Interviewer: The target is a DUF982 domain-containing protein from Mesorhizobium, possibly a single domain of it: MTDRKSFDSPVKLQVGGDKTLRTVKSVEGACEVLIDWPHARRGPFYQSAREVVEAAIAGTATPQQAREAFAALAAHAGVIVDE

The starting nanobody, numbered sequentially along its chain, is: QVQLVESGGGSVQAGGSLRLSCAASGNSFSIINAGWFRQAPGKEREGVAALVASNGASYYADSVKGRFTVSLDNAKNTVYLQMNSLKPEDTALYYCAAYIKRRLYDSGETEYKFYWGQGTQVTVSA

A model of the two together, with the target as the first chain:
């Protein structure tokens, strides 16, 4: 079903203490990562990612906008994997 | 390909103001998300302010809300942090950071890449 709000390209990141690779392909996947985001690291870049991802779930932002905001958070947090 | 250069740091007494600048230079790029982080000695780096370039929305750490303002001058590709009512607790090394979109010349594909500046010191005396 194409309405999972898929990203044009995945965002790959290393999460958790063992730095497990996680491949995020959709707005829903980004939301799942944000739910588990460490509370101590919920600064302004997290706030922007959460707001845009929630807007994309609601249909008021595009999946690409959500990808950009989520990837920016992951990059600023130093967990993004370069491809 | 893209460089971020911070300026505007320095020493100031409590209650004073400083304006940090972060000039992005390079070829054929767009700033997607930009902002400021800071790190005090012995502490973890923390996000201070973030700006979404597409709509101008800004977000702040609770400790700086109402005192700091982040902005972007698109014509100059320069990100600013206006810091008012400074406190000794604001003393830190401040880093500019940006998530940048480029179109690759030879393939036409889009590249997204994260950049840090080198940091600029802010010292606030009691």
């Amino acid at each position: 079903m194409t309405d999972r709000k898929s990203f044009d390209s995945p965002v790959k990141l290393q999460v958790g203490g063992d730095k497990t690779l996680r491949t995020v392909k959709s707005v829903e996947g980004a939301c799942e990562v944000l739910i588990d985001w460490p509370h101590a690291r919920r600064g302004p870049f997290y706030q922007s990612a959460r707001e845009v991802v929630e807007a994309a779930i609601a249909g008021t932002a595009t999946p690409q906008q959500a990808r950009e905001a989520f990837a920016a958070l992951a990059a600023h947090a130093g967990v993004i994997v370069d491809e | 390909q893209v460089q971020l250069v911070e300026s505007g740091g320095g020493s100031v007494q409590a209650g004073g103001s400083l304006r940090l600048s972060c000039a992005a230079s390079g070829n054929s790029f767009s700033i997607i998300n930009a902002g400021w982080f800071r790190q005090a000695p012995g502490k973890e780096r923390e996000g201070v302010a973030a700006l979404v370039a597409s709509n101008g929305a800004s977000y702040y750490a609770d400790s700086v809300k109402g005192r700091f303002t982040v902005s972007l001058d698109n014509a100059k590709n320069t990100v600013y942090l206006q810091m008012n009512s400074l406190k000794p607790e604001d003393t830190a090394l401040y880093y500019c950071a940006a998530y940048i979109k480029r179109r690759l010349y030879d393939s036409g594909e889009t590249e997204y890449k994260f950049y840090w500046g080198q940091g600029t010191q802010v010292t606030v005396s009691a």

Designer: Nothing here has been made or tested; structures and binding effects alike are predictions.

Interviewer: The first mutant has Ile32→Leu and Asn33→Thr in CDR1, plus Lys113→Tyr in CDR3. Ile32 touches target Glu68, Asn33 touches target Phe45 and Ala72, and Lys113 has no steady partner. Is this bad news for binding?

Designer: No, predicted binding rises, making this the current lead. All three positions keep their contact patterns, but binder Lys101 gains a salt bridge to target Glu68 while binder Tyr112 leaves that residue. The bridge may help, though no single mutation can take credit.

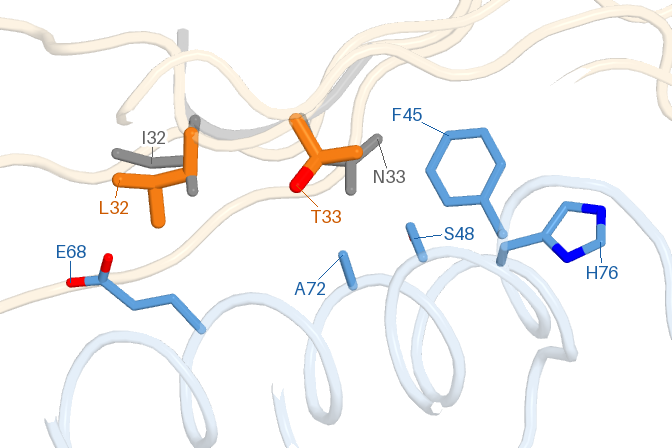
Asn33→Thr and Ile32→Leu near target Phe45, Glu68 and Ala72, with old side chains gray, new ones orange and target residues blue. Only one of the repeated predictions is pictured each time, with dashes for its possible hydrogen bonds; only those that persist from model to model count as bonds in the text.

Interviewer: Gly35 in CDR1 only grazes target Phe45. Does Gly35→Phe lose or gain affinity against the current lead?

Designer: It loses heavily in the prediction, with no reliable binding position. There is probably no room for a ring here.

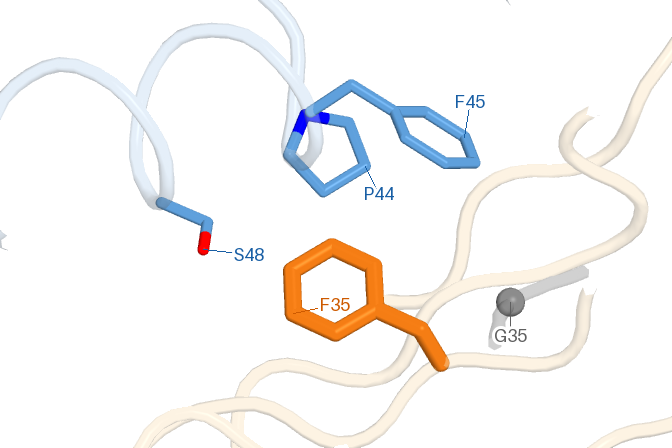
Gly35→Phe near target Pro44, Phe45 and Ser48.

Interviewer: Tyr99 in CDR3 lies against target Ala71, Ala72 and Ala75 and hydrogen-bonds to target Glu83. Where does Tyr99→Leu land?

Designer: Far below the current lead, with no convincing modelled complex. Alanines leave a shallow helix face that a flat ring covers well. Leucine lacks both ring and hydroxyl, which may explain it.

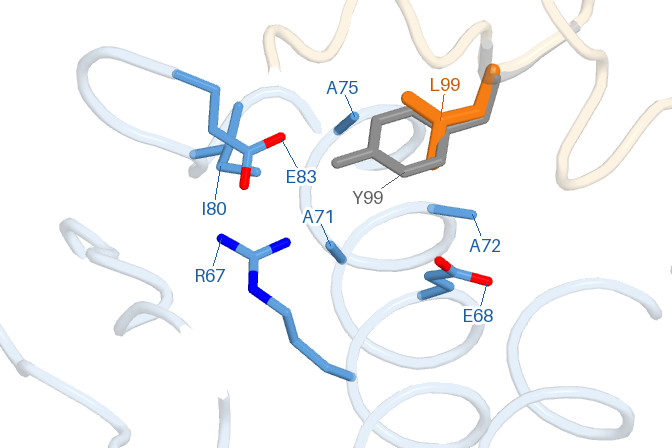
Tyr99→Leu laid onto the earlier pose, near target Ala71, Ala72, Ala75 and Glu83.

Interviewer: Take Thr33→Val, Tyr99→Phe and Lys101→Arg, changing the contacts with target Phe45 and Ala72, the alanine patch and Glu68, respectively. Does binding suffer?

Designer: Yes, predicted binding drops sharply, and the placement is uncertain. These conservative swaps remove two hydroxyls and reshape a positive charge; any could matter.

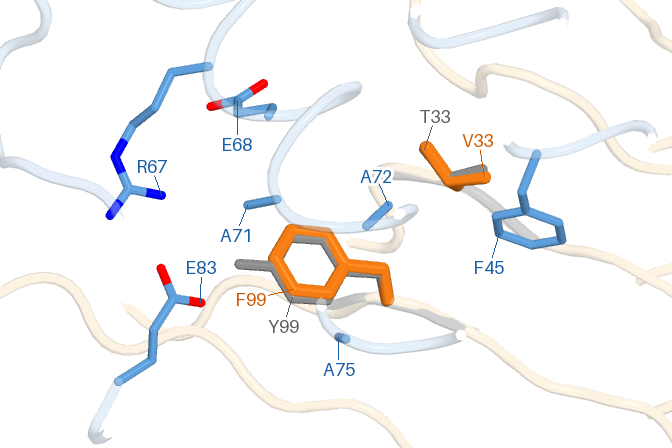
Tyr99→Phe and Thr33→Val laid onto the earlier pose, near target Phe45, Ala72 and Glu83.

Interviewer: Now Tyr99→Phe comes with Tyr112→Phe and Phe114→Asn, all in CDR3. Tyr112 hydrogen-bonds to target Gln64 and touches target Arg67 and Glu83; Phe114 rests on target Ala75 and His76. Loss or gain?

Designer: A large predicted loss, without a trustworthy pose. Removing two hydroxyls and a hydrophobic ring plausibly weakens the whole loop's grip.

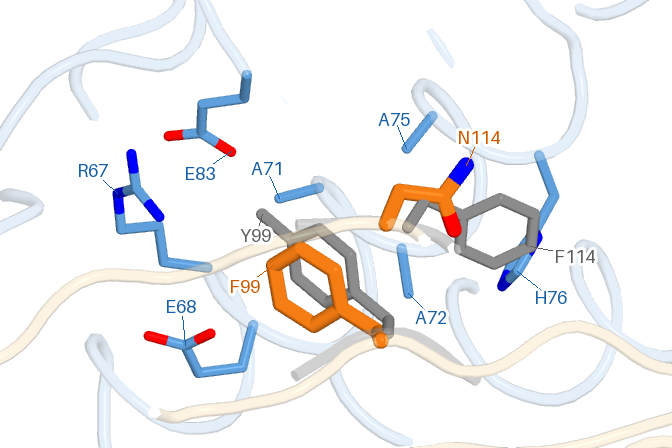
Tyr99→Phe and Phe114→Asn near target Ala72, Ala75, His76 and Glu83.

Interviewer: Ser54 in CDR2 brushes target Gln65, and Tyr112 bonds to target Gln64. Where does Ser54→Thr with Tyr112→Trp land?

Designer: Far below, with no dependable computed complex. Tryptophan may fit poorly where tyrosine sat, but the threonine could also be responsible.

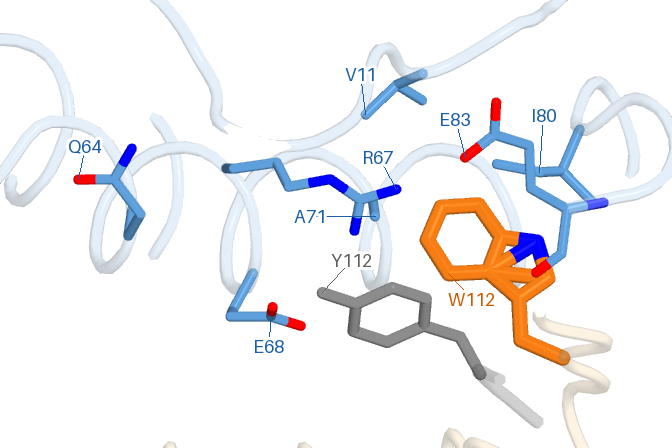
Tyr112→Trp near target Gln64, Arg67 and Glu83.

Interviewer: Consider Leu32→Met, Tyr59→Val and Tyr99→Arg. Leu32 touches target Glu68, and Tyr99 covers the alanines. Tyr59 in CDR2 spans target Pro44, Gln47, Ser48 and Glu51, hydrogen-bonding to that glutamate. Bad news?

Designer: Yes, expected binding falls steeply, and no clear pose emerges. Losing broad aromatic contacts on two parts of the target is a likely cause.

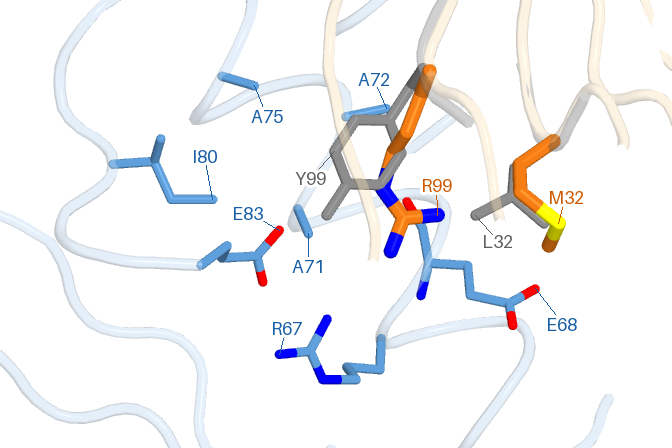
Tyr99→Arg and Leu32→Met laid onto the earlier pose, near target Glu68, Ala71, Ala72 and Glu83.

Interviewer: Ser54→Thr returns beside target Gln65, with Tyr99→Ala and Tyr112→Val changing both tyrosines that reach target Glu83. Is affinity lost or gained?

Designer: Lost, by a wide predicted margin, with the docking unresolved. Such small side chains probably cannot cover what the rings did.

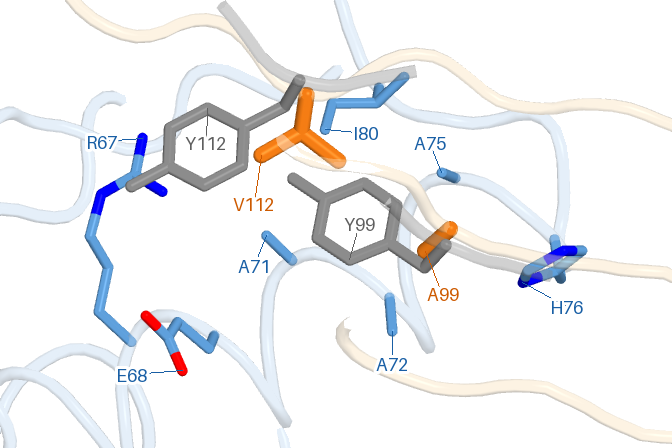
Tyr99→Ala and Tyr112→Val near target Arg67, Ala71, Ala72 and Ala75.

Interviewer: What about Leu32→Ile at target Glu68, Tyr112→Gln at target Gln64, Arg67 and Glu83, and Phe114→Ile at target Ala75 and His76? Where does that land?

Designer: On par in the prediction, so the current lead stays. Both isoleucines keep their predecessors' contacts, while Gln112 only skims target Asp82. Binder Lys101 loses its salt bridge, but binder Thr33 gains a hydrogen bond to target His76, perhaps compensating. So neither ring is indispensable in this combination.

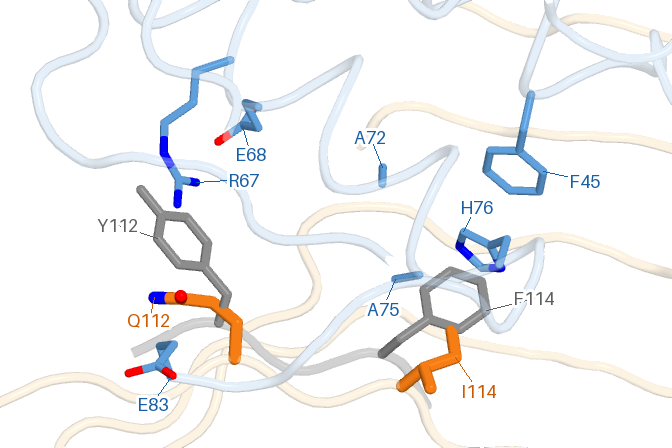
Phe114→Ile and Tyr112→Gln near target Arg67, Ala75, His76 and Glu83.

Interviewer: Neither Ser30 in CDR1 nor Asp106 in CDR3 steadily touches the target. Do Ser30→Thr and Asp106→Tyr hurt binding?

Designer: No, predicted binding improves, and both carry forward into the current lead. Neither new residue holds a steady contact, so the contacts don't explain the gain.

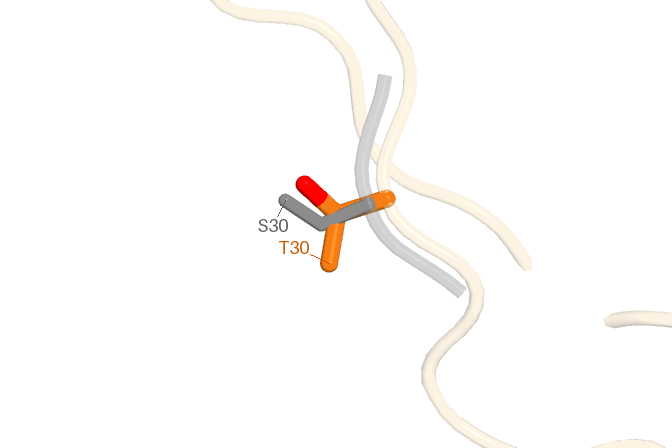
Ser30→Thr, with no target residue close enough to draw.

Interviewer: Leu32 still touches target Glu68, and Tyr59 spans target Pro44, Gln47, Ser48 and Glu51. Do Leu32→Phe and Tyr59→Trp lose or gain affinity?

Designer: They lose a great deal of predicted affinity, and the nanobody sits differently. Phe32 now meets target Ser48 and Glu51, while Trp59 meets target Pro44 and His76. One or both larger side chains may not suit the original arrangement.

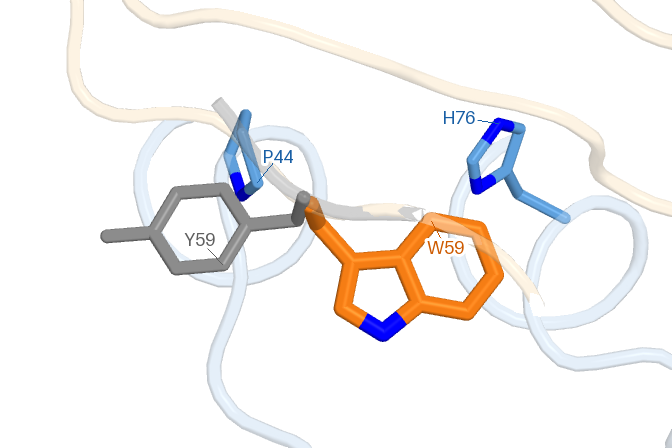
Tyr59→Trp near target Pro44 and His76, with the old binder laid onto the new pose.

Interviewer: Thr33 rests on target Phe45 and Ala72, and Tyr112 still bonds to target Gln64. Where does Thr33→Ile with Tyr112→Gln land?

Designer: Far below, as modelled. Ile33 adds a contact with target Ala69 and Gln112 hydrogen-bonds to target Arg67, but binder Tyr99 loses its bond to target Glu83. An earlier mutant tolerated Gln112, which casts suspicion on the bulkier, nonpolar Ile33, though the other residues differed too.

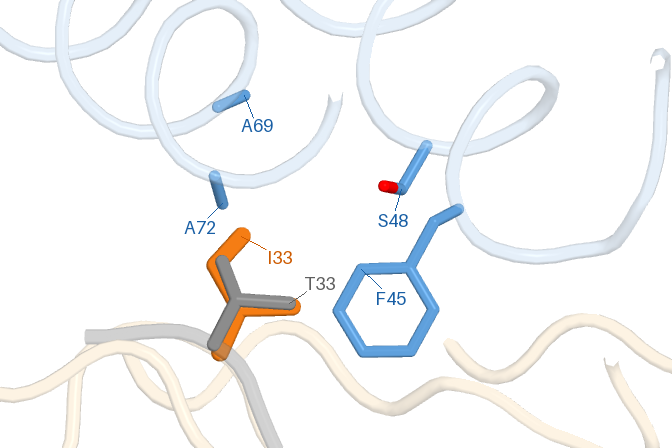
Thr33→Ile near target Phe45, Ala69 and Ala72.

Interviewer: Now Tyr112→Phe and Phe114→Leu. Tyr112 meets target Gln64, Arg67 and Glu83, while Phe114 now touches target Phe45 as well as Ala75 and His76. Is that bad for binding?

Designer: Yes, computed binding suffers badly. Phe112 keeps only target Glu83, and both Leu114 and binder Thr33 lose target Phe45. The missing hydrogen bond and thinner packing may each contribute.

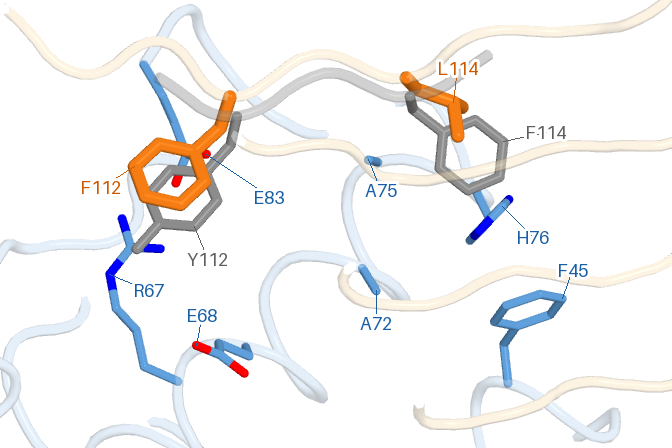
Phe114→Leu and Tyr112→Phe near target Phe45, Ala75, His76 and Glu83.

Interviewer: Tyr99 covers the target's alanines and bonds to its Glu83. Does Tyr99→Glu alone lose or gain?

Designer: It loses severely in the prediction, with no credible complex. As with leucine, the ring and hydroxyl are gone, and a negative charge probably sits badly between nonpolar alanines and another glutamate.

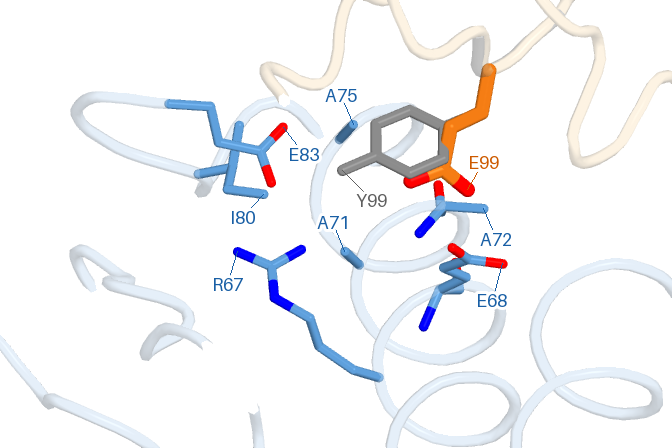
Tyr99→Glu laid onto the earlier pose, near target Ala71, Ala72, Ala75 and Glu83.

Interviewer: Leu32 leans on target Glu68. Where does Leu32→Asn land?

Designer: Far below, with no settled predicted pose. Leucine and isoleucine both work here, so greasy bulk may matter, perhaps against the glutamate's carbon stem or within the loop.

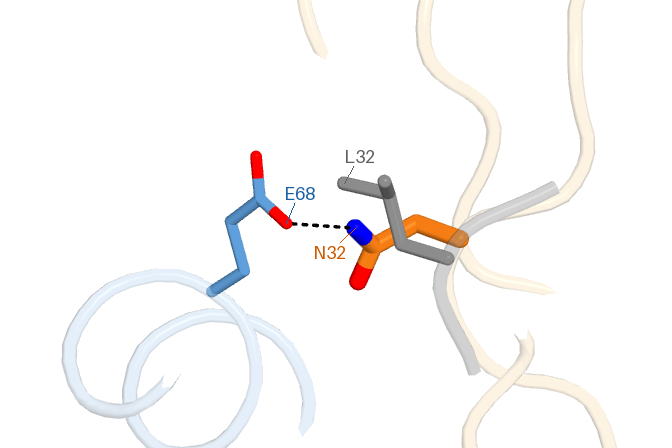
Leu32→Asn near target Glu68.

Interviewer: Binder Val52 in CDR2 makes only glancing contact with target Ser48. Is Val52→Asn bad news?

Designer: No, predicted binding rises, and this becomes the current lead. Asn52 hydrogen-bonds to target Ser48, while binder Tyr112 regains its packing and hydrogen bond with target Glu68. An amide likely suits the serine's hydroxyl better than valine's methyl groups do.

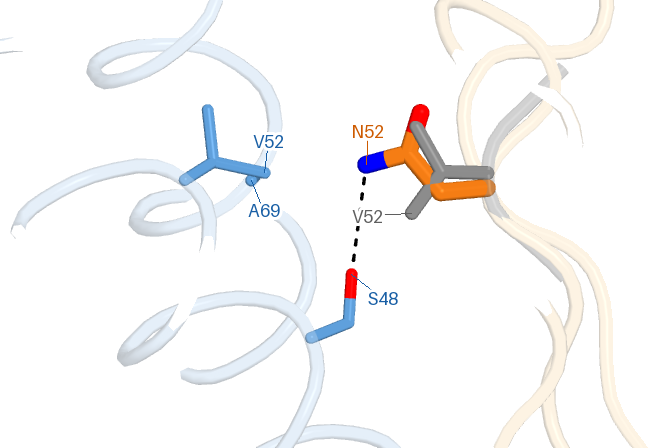
Binder Val52→Asn near target Ser48, Val52 and Ala69.

Interviewer: Tyr112 now bonds to target Gln64 and Glu68 and touches target Arg67 and Glu83; Phe114 rests on target Phe45, Ala75 and His76. Do Tyr112→Phe and Phe114→Trp lose or gain affinity?

Designer: They lose substantially in the prediction. Trp114 adds target Ala72, but Phe112 only grazes target Arg67 and Glu83, and binder Lys101 loses its salt bridge. Extra packing apparently cannot replace those polar links.

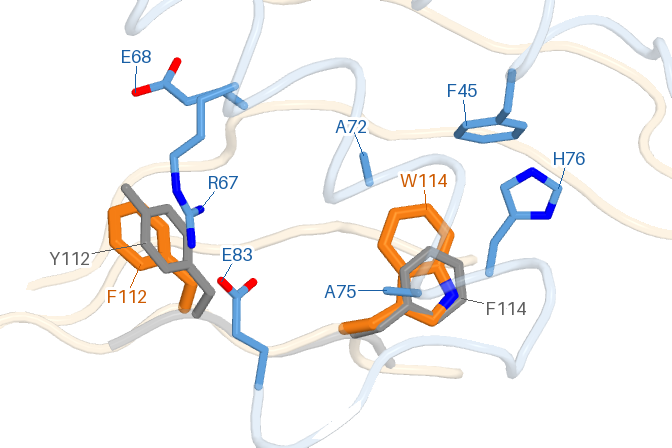
Phe114→Trp and Tyr112→Phe near target Phe45, Arg67, Glu68, Ala72 and Glu83.

Interviewer: Which design is best overall?

Designer: The Val52→Asn mutant, which also carries Ser30→Thr, Ile32→Leu, Asn33→Thr, Asp106→Tyr and Lys113→Tyr. It is predicted to bind far better than the start, with a confidently modelled interface: QVQLVESGGGSVQAGGSLRLSCAASGNSFTILTAGWFRQAPGKEREGVAALNASNGASYYADSVKGRFTVSLDNAKNTVYLQMNSLKPEDTALYYCAAYIKRRLYYSGETEYYFYWGQGTQVTVSA

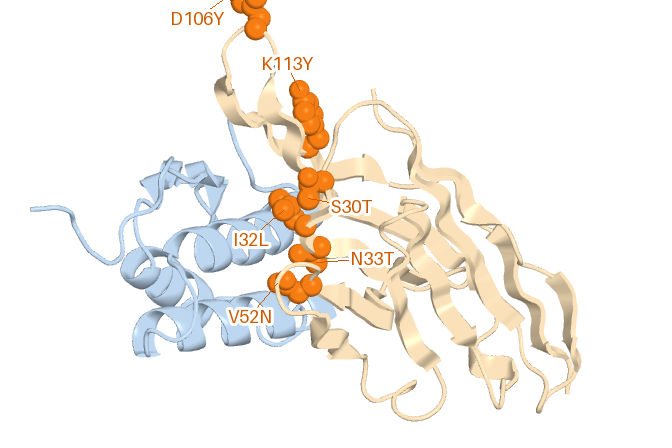
The final complex, with the target pale blue, the binder pale orange and side chains that differ from the start as orange spheres.

Interviewer: What does this target want from a binder?

Designer: The predictions favor nonpolar cover for its helices, edged with polar bonds. Binder Tyr99 covers the alanine patch and bonds to target Arg67 and Glu83; every mutant replacing it fares far worse. Binder Phe37, Ala50, Thr33 and Phe114 surround target Phe45. Binder Tyr59 and Asn52 hydrogen-bond to target Glu51 and Ser48, respectively, and the framework adds Tyr60's backbone bond to target Gln47 and Glu44's salt bridge to target Arg41. Target Glu68 takes a branched hydrophobe at binder position 32, a positive charge at 101 and a tyrosine hydroxyl at 112.

They disfavor a ring at binder position 35, asparagine at 32, and leucine or glutamate at 99. Phenylalanine at 112 and larger side chains at 33 or 59 also look risky, though those appear only alongside other mutations.